# Side-chain changes in a minibinder against a Flavobacteriaceae glucuronosyltransferase

The target was a putative N-acetylgalactosaminyl-diphosphoundecaprenol glucuronosyltransferase from Flavobacteriaceae, possibly a single domain of it. Its site combined helices, a short strand and adjoining loops.

Target sequence: MQTDDLWKPQKLEKQLKFMLAYNANVSFSSYDLMTENGKHLSKTVKALPKLSYKKFLKCNYIGNLTGMYNAKTLGKIYAPNLRKCQDWLLWLSAVKKSNKPAIGLKESLAIYRVRKNSISANKFNLLKYNYLVYRRGLGFSVLKSLYCLTLFLAEYFFVKSKQTVTSQKM

Starting 71-residue binder: DEEKEKREKMIKKITKGVFKALKERRKERGSPYPYSAAVIFLDPDLKKAKGITKIVVYDDGEPVYVDVNLD

In silico complex, binder last:
């Protein structure tokens, strides 16, 4: 299956209205989770109401399938060609150029397909790719990249993990 | 309130144009529905509701370009 993520039918309309109502330069939304086979997991990753650049540097809070930005205001945004890091870097650039927090819509507008990768490889890959985002993608020094990585670990395990909630058909 | 109606009409035109483009793309790839992950670029100031609005939607990592006439 080539394309695994889904927009809900009203995503575009609702998110556009939301961006206009809040005069947002960057927006994103909550999203539900489903299995590789398409079975709904009854879990939702909740969007933060506001996502500052500083907060966003600590952990990837924008599900790529939910993002939207105003290119007239921000210009076209290009992510560096860093495999598996491009999505987060794109949205980091958008939020930075915006000089305003990204605005999160609480309603789930999309469904993300969770793929079963090796658990040990996933955790090692998290460290590797987060370091690459800081070091190669953002051009931070080795020391700054390692500092940011420690902040990522704290954020990932103590804060971000609480953003996924069990949904009873919200 | 007239500004609200203009904005709603503009949003409807944009939504219809994007969904049409994605549906036709999905038909060509043997998947008429539903839509894949995308990043949407909003080219014009949506509050002005004039002219051709250029929208880019990334479907399966590939850009889909949509022109919507807001006049």
């Amino acid at each position: 299956m080539q394309t695994d993520d889904l927009w809900k039918p009203q995503k575009l309309e609702k998110q556009l209205k939301f961006m206009l109502a809040y005069n947002a330069n960057v927006s994103f939304s909550s999203y539900d989770l489903m299995t590789e086979n398409g079975k709904h997991l009854s879990k939702t990753v909740k969007a933060l109401p506001k996502l500052s650049y500083k907060k966003f540097l600590k952990c990837n809070y924008i599900g790529n399938l939910t993002g939207m930005y105003n290119a007239k205001t921000l210009g076209k945004i290009y992510a560096p060609n860093l495999r598996k890091c491009q999505d987060w870097l794109l949205w980091l650039s958008a939020v930075k150029k915006s000089n305003k927090p990204a605005i999160g819509l609480k309603e789930s507008l999309a469904i993300y397909r969770v793929r079963k990768n090796s658990i040990s490889a996933n955790k090692f890959n998290l460290l590797k790719y987060n370091y690459l985002v800081y070091r190669r993608g953002l051009g931070f020094s080795v020391l700054k990249s390692l500092y940011c990585l420690t902040l990522f670990l704290a954020e990932y395990f103590f804060v971000k993990s609480k953003q996924t909630v069990t949904s009873q058909k919200m | 309130d007239e500004e609200k109606e203009k904005r709603e009409k503009m949003i409807k035109k944009i939504t219809k144009g994007v969904f049409k483009a994605l549906k036709e793309r999905r038909k060509e790839r043997g998947s008429p529905y539903p839509y894949s992950a995308a990043v949407i670029f909003l080219d014009p100031d949506l509050k002005k509701a004039k002219g051709i609005t250029k929208i880019v939607v990334y479907d399966d990592g590939e850009p889909v370009y949509v022109d919507v006439n807001l006049d």

Initially, the binder's first helix lay against target Trp7, Leu12, Glu13, Leu16, Lys17 and Leu20. Its first strand touched target Trp7, Met68 and Trp91 and formed backbone hydrogen bonds with Tyr69, Ala71 and Lys72. All structures and effects on binding were computed predictions, not measurements. Each design was built on the best so far, the incumbent, and only improvements were carried forward.

## Leu22Tyr

Carrying Leu22Tyr, the modelled complex appeared less stable than the starting one. The helix leucine had rested on target Trp7, whereas the tyrosine variant could not be placed reliably. A larger, hydroxyl-bearing ring may have fitted poorly beside the indole.

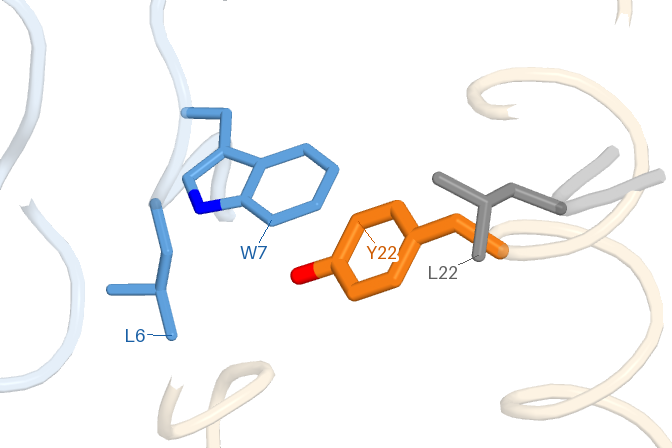
Leu22Tyr near target Leu6 and Trp7, with the old side chain gray, the new one orange and target residues blue. Dashes in these pictures mark polar contacts in a single prediction; the discussion ignores those that don't recur across predictions.

## Pro34Ile/Ala37Leu/Asp59Ile

Pro34Ile/Ala37Leu/Asp59Ile was predicted to weaken binding. In the binder, loop Pro34 had grazed target Leu6, first-strand Ala37 had grazed target Trp7 and Leu65, and second-strand Asp59 had lacked a lasting contact. The new binding geometry was uncertain, leaving the cause unresolved.

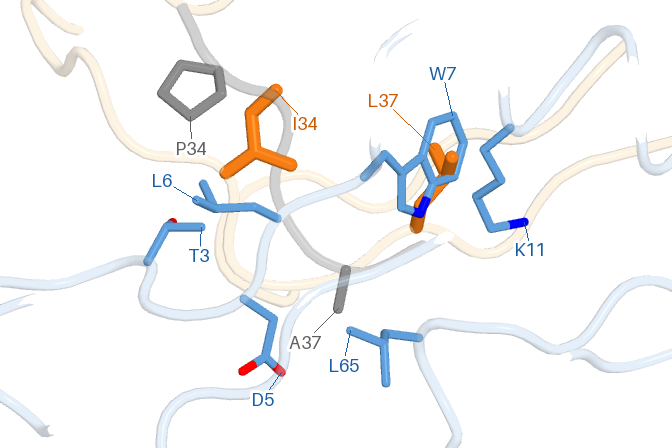
Ala37Leu and Pro34Ile overlaid on the earlier pose, near target Leu6, Trp7 and Leu65.

## Ile11Asn/Val39Asn/Ile40Gln/Asp43Glu

The binder received Ile11Asn/Val39Asn/Ile40Gln/Asp43Glu. A large impairment of predicted binding followed. Binder Ile11 had packed along the target helix from Glu13 to Leu20, Val39 against target Trp91, and Ile40 against target Trp7 and Met68, while the Asp43 backbone had bonded to target Lys72. No dependable arrangement remained, plausibly because polar amides are costly to bury against nonpolar surfaces.

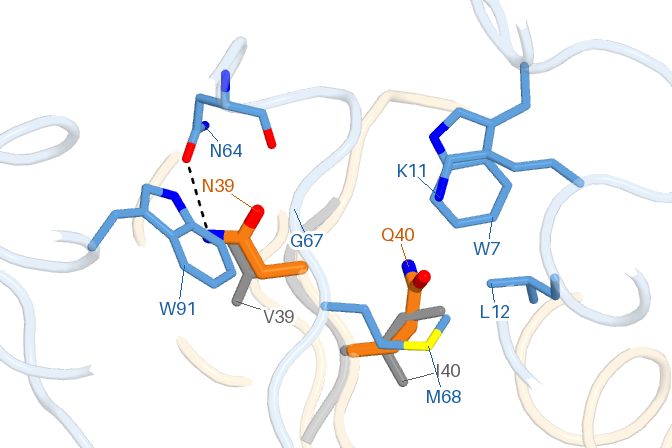
Ile40Gln and Val39Asn near target Trp7, Met68 and Trp91.

## Ala38Gly/Pro44Gly

With Ala38Gly/Pro44Gly, the modelled complex appeared more stable, and this design became the incumbent. Strand position 38 exchanged packing on target Trp7 for glancing contacts with Asn64, Gly67, Met68 and Trp91, and loop position 44 still brushed target Lys72. Binder Tyr33 reached target Leu6, but binder Glu8, Phe19 and Phe41 lost some packing. The contacts did not readily explain the gain, although glycine may have let the strand settle more freely.

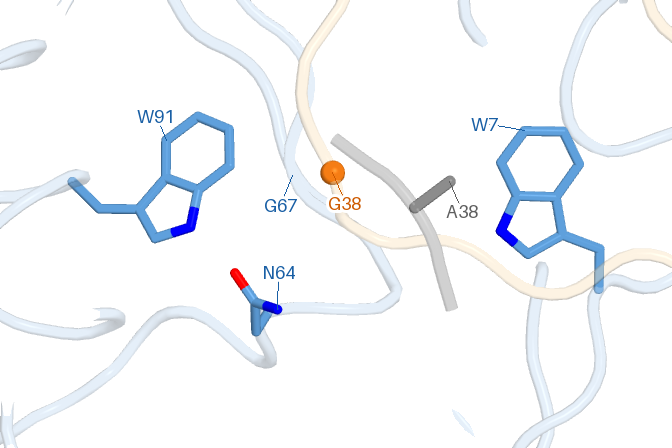
Ala38Gly near target Trp7, Asn64, Gly67 and Trp91.

## Phe19Tyr/Val39Tyr/Ile40Val/Leu42Ile

The computed effect of Phe19Tyr/Val39Tyr/Ile40Val/Leu42Ile was to strengthen binding, and all four changes were kept. In the binder helix, Tyr19 retained target Trp7 and added packing on Leu12 and a hydrogen bond to its backbone. In the strand, Tyr39 lay on target Gly67, Leu90 and Trp91, whereas valine had touched Tyr69.

Binder Val40 kept target Met68 and gained Trp7, along with backbone bonds to Gly67 and Tyr69. Position 42 shifted its packing from target Asn70 to Leu16 and Met68, adding backbone bonds to Tyr69 and Ala71. Valine and isoleucine favor extended backbones, so better strand pairing may have contributed, though no change was isolated.

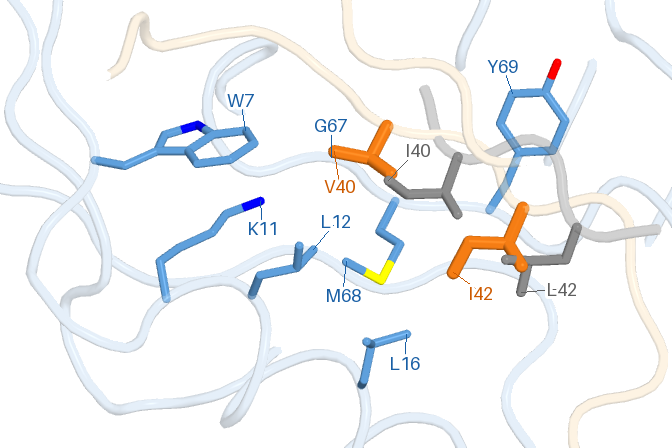
Leu42Ile and Ile40Val near target Trp7, Leu16, Gly67, Met68 and Tyr69.

## Tyr19Asn/Gly38Leu/Tyr39Arg/Val40Phe

The binder was changed by Tyr19Asn/Gly38Leu/Tyr39Arg/Val40Phe. Predicted binding was greatly impaired. Binder Asn19 lost the tyrosine's contacts, Leu38 lacked a backbone hydrogen bond that glycine had made to target Trp7, and Arg39 only skimmed the patch around target Leu90 and Trp91. Binder Phe40 packed against target Leu12 and Met68 but lost the backbone pairing. Both aromatic packing and strand alignment probably suffered.

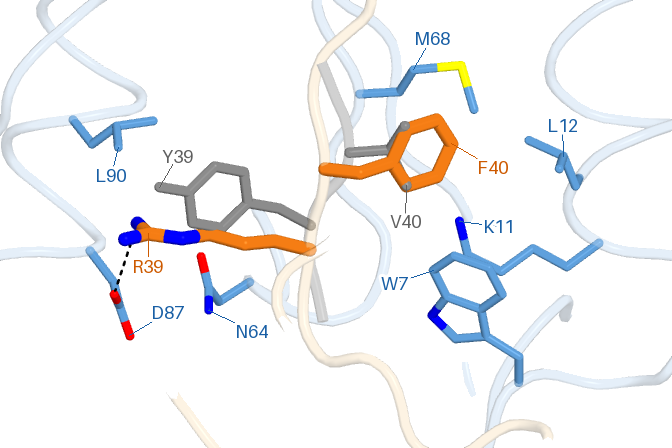
Val40Phe and Tyr39Arg near target Trp7, Leu12, Met68, Asp87 and Leu90.

## Asp67Tyr

Carrying Asp67Tyr, the complex was predicted to be more stable than the incumbent, and the change was retained. Neither residue at this third-strand position touched the target steadily, so contacts offered no explanation. An indirect effect through the binder's fold or charge was possible.

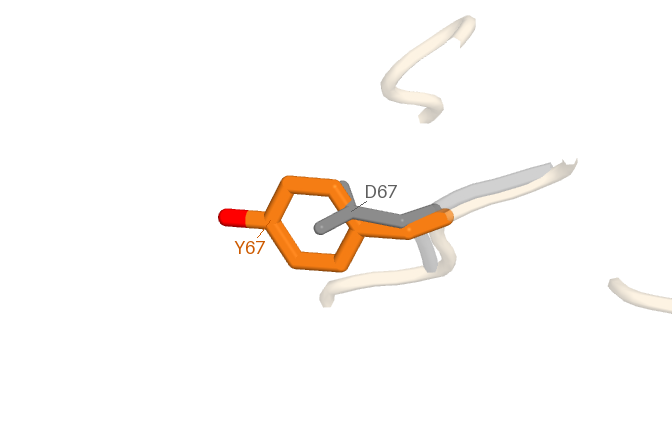
Asp67Tyr, with no target residue close enough to be drawn.

## Ile11Met/Arg26Lys/Ile42Val/Asp43Glu

Ile11Met/Arg26Lys/Ile42Val/Asp43Glu greatly weakened computed binding. In the binder helix, Met11 lost target Glu13 and Lys26 merely grazed target Asp4. In the strand, Glu43 still touched target Ala71, while Val42 kept its backbone bonds but lost target Leu16 and Met68. Binder Asp45 gained target Lys72. Poorer nonpolar packing at positions 11 and 42 seemed the likeliest cause.

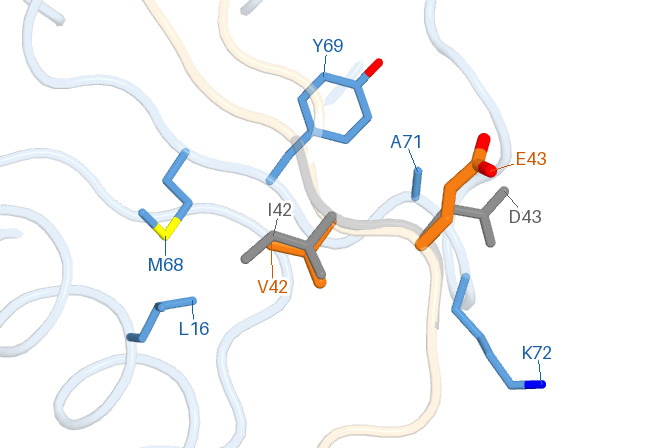
Ile42Val and Asp43Glu near target Leu16, Met68, Ala71 and Lys72.

## Ile42Ala

Ile42Ala was introduced alone. What followed was a large loss of predicted binding. Alanine only brushed target Ala71 and Lys72, giving up both the packing on Leu16 and Met68 and the backbone bonds to Tyr69 and Ala71. This suggested that the isoleucine side chain held the strand in position to pair.

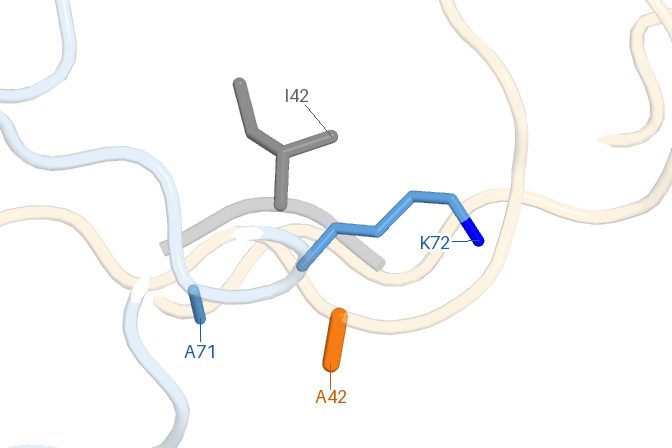
Ile42Ala near target Ala71 and Lys72, with the old binder overlaid on the new pose.

## Glu28Phe/Ala37Lys

With Glu28Phe/Ala37Lys, the modelled complex appeared about as stable as the incumbent, which stayed in place. Helix position 28 made no persistent contact in either form, and strand position 37 moved from target Asp5 to Trp7, apparently an even exchange.

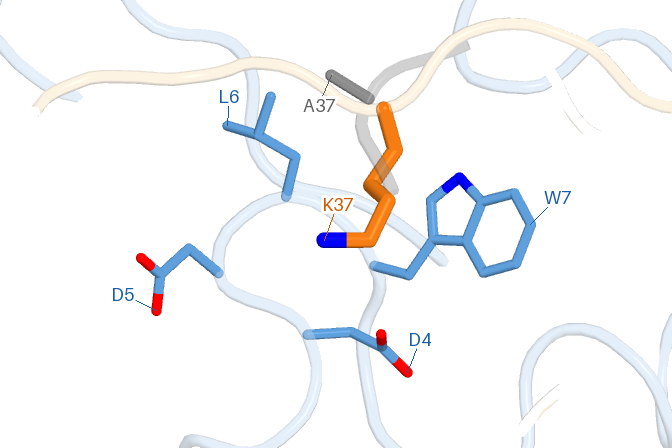
Ala37Lys near target Asp4, Asp5, Leu6 and Trp7.

## Phe41His/Thr53Val/Ile55Val

Phe41His/Thr53Val/Ile55Val was predicted to strengthen binding and became the incumbent. Binder His41 kept the phenylalanine's contacts with target Tyr69 and Ala71 but not Lys76. Second-strand positions 53 and 55 had no steady target contact before or after. Binder Asp43 gained target Lys72 and binder Leu46 gained target Leu20, suggesting an adjustment in seating that could not be assigned to any one change.

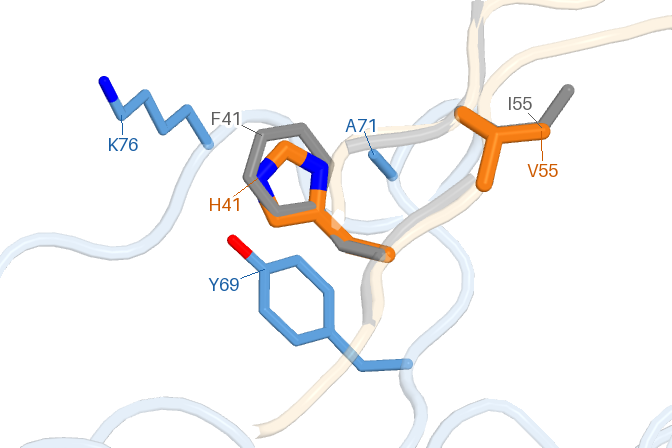
Phe41His and Ile55Val with target Tyr69, Ala71 and Lys76.

## Ser36Ile/Ala37Gly/Tyr58Glu

The binder received Ser36Ile/Ala37Gly/Tyr58Glu. Essentially no net effect on computed binding followed, and the changes were dropped. Loop Ile36 packed against target Asp4, and second-strand Glu58 turned a marginal contact with target Lys76 into a salt bridge. Binder Gly37 largely released target Trp7, and binder His41 traded target Ala71 for Lys76. Gains and losses may have cancelled.

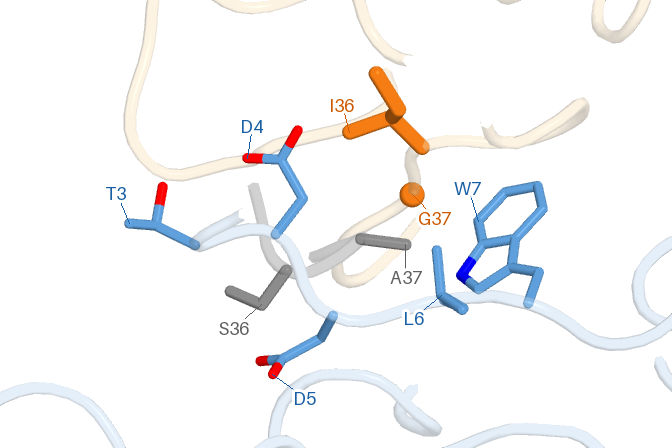
Ala37Gly and Ser36Ile near target Asp4, Asp5, Leu6 and Trp7.

## Ile11Leu/Tyr58Asp

Carrying Ile11Leu/Tyr58Asp, the modelled complex appeared far less stable than the incumbent. Binder Ile11 had sat among target Glu13, Leu16, Lys17 and Leu20, whereas Tyr58 had only grazed target Lys76. The variant had no reliable placement. Leucine's different branching may have spoiled the fit, but a role for the aspartate could not be excluded.

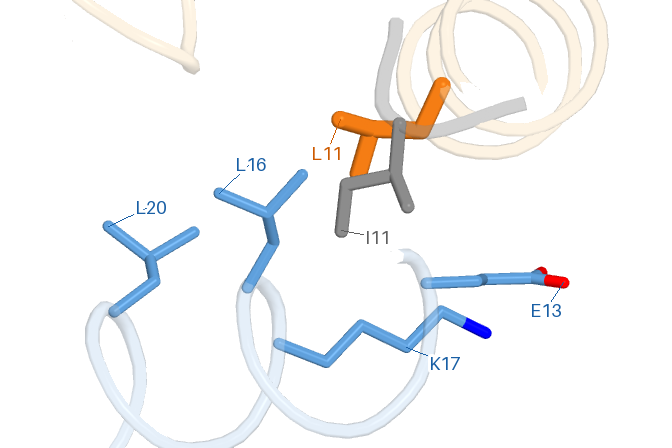
Ile11Leu near target Glu13, Leu16, Lys17 and Leu20.

## Tyr33His

Tyr33His left predicted binding about as it was and was not adopted. This loop position exchanged a faint contact with target Gln2 for one with Thr3, consistent with a peripheral role.

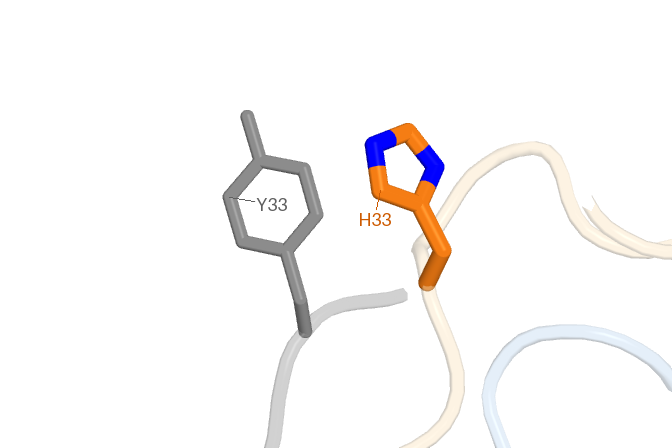
Tyr33His, with the old binder overlaid on the new pose and no target residue near enough to draw.

## Ile14Tyr/Gly44Trp

The binder was changed by Ile14Tyr/Gly44Trp. A severe impairment of computed binding followed. Helix position 14 lost target Leu16, which the loop tryptophan now touched instead. Also lost were the salt bridge from binder Glu8 to target Lys17 and the packing of binder Tyr39 and Asp43 on target Asn64 and Ala71, respectively. The added bulk may have shifted both helix and strand.

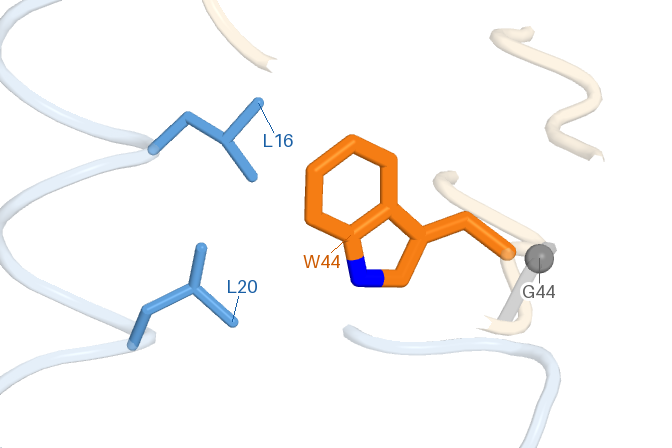
Gly44Trp near target Leu16 and Leu20.

## Tyr19Asp/Tyr33Leu/Pro34Ala/Ile42Val

With Tyr19Asp/Tyr33Leu/Pro34Ala/Ile42Val, the complex was predicted to be less stable than the incumbent. Binder Tyr19 had packed against target Trp7, Leu12 and Glu13 and hydrogen-bonded to Glu13 and the Lys11 and Leu12 backbone. The short aspartate preserved none of this. Binder Val42 again lost target Leu16, and binder Leu22 lost target Trp7. Loop positions 33 and 34 had little contact to lose and probably mattered less.

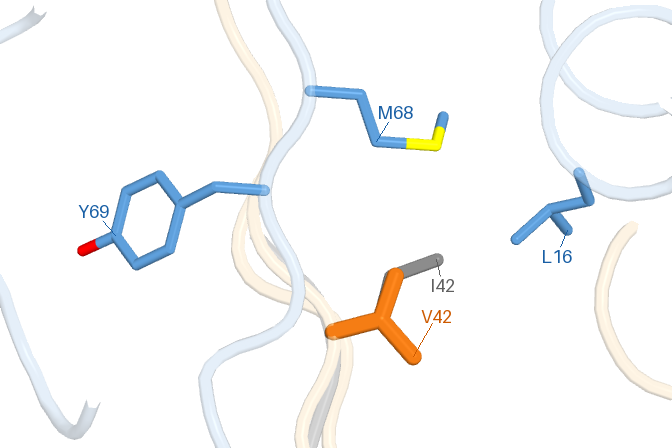
Ile42Val near target Leu16, Met68 and Tyr69.

## Gly17Ala/Tyr39Gln

Gly17Ala/Tyr39Gln left computed binding roughly unchanged, so the incumbent stood. Helix position 17 remained without steady contact. Binder Gln39 gave up packing on target Asn64, Gly67 and Tyr69 but kept Leu90 and Trp91 and made a backbone bond to Asn64, while binder Lys47 gained a hydrogen bond to target Asn23. An aromatic ring therefore seemed dispensable here.

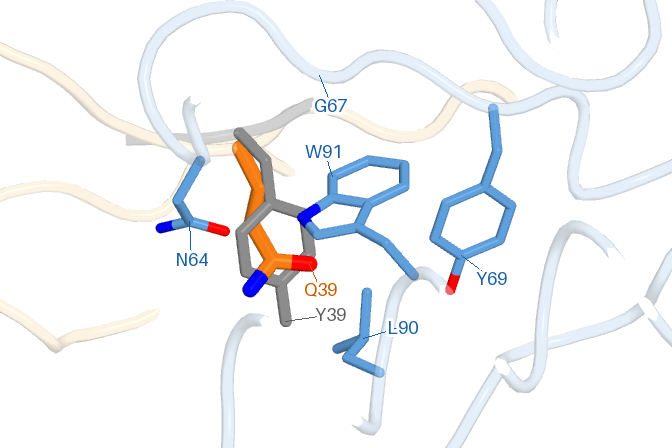
Tyr39Gln near target Asn64, Gly67, Tyr69, Leu90 and Trp91.

## The resulting binder

The best design was the incumbent established by Phe41His/Thr53Val/Ile55Val, which also carried Ala38Gly/Pro44Gly, Phe19Tyr/Val39Tyr/Ile40Val/Leu42Ile and Asp67Tyr. It was predicted to bind far better than the starting design, with a confidently modelled interface.

Final sequence: DEEKEKREKMIKKITKGVYKALKERRKERGSPYPYSAGYVHIDGDLKKAKGIVKVVVYDDGEPVYVYVNLD

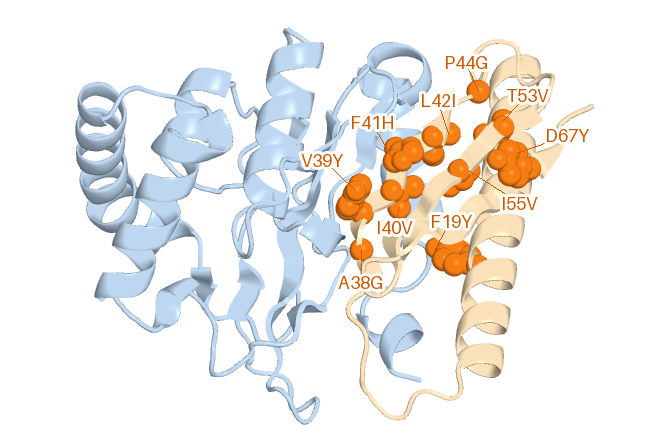
The final complex, with the target pale blue, the binder pale orange and side chains that differ from the start as orange spheres.

## What the predictions favored

The predictions favored a binder helix covering target Trp7, Leu12, Leu16 and Leu20, beside a strand paired with the backbone of target Gly67, Tyr69 and Ala71. On the helix, this meant aliphatic residues at 11, 14, 18 and 22, particularly isoleucine at 11, with a tyrosine at 19 for both packing and hydrogen bonding and Glu8 opposite target Lys17. On the strand, the preferred pattern was glycine at 38, a side chain at 39 able to lie on target Leu90 and Trp91, valine at 40, a ring such as histidine at 41, and isoleucine at 42 to reach target Leu16.

The predictions disfavored shortening binder position 42 and placing tyrosine at 22. Combined changes also argued, less directly, against replacing Ile11, putting short polar residues at 19, making 40 polar, or adding bulk at 14, 38, 40 and 44. Binder positions 17, 28, 33 and 36 appeared tolerant, while the predicted gain from Asp67Tyr indicated that positions outside the interface could still matter.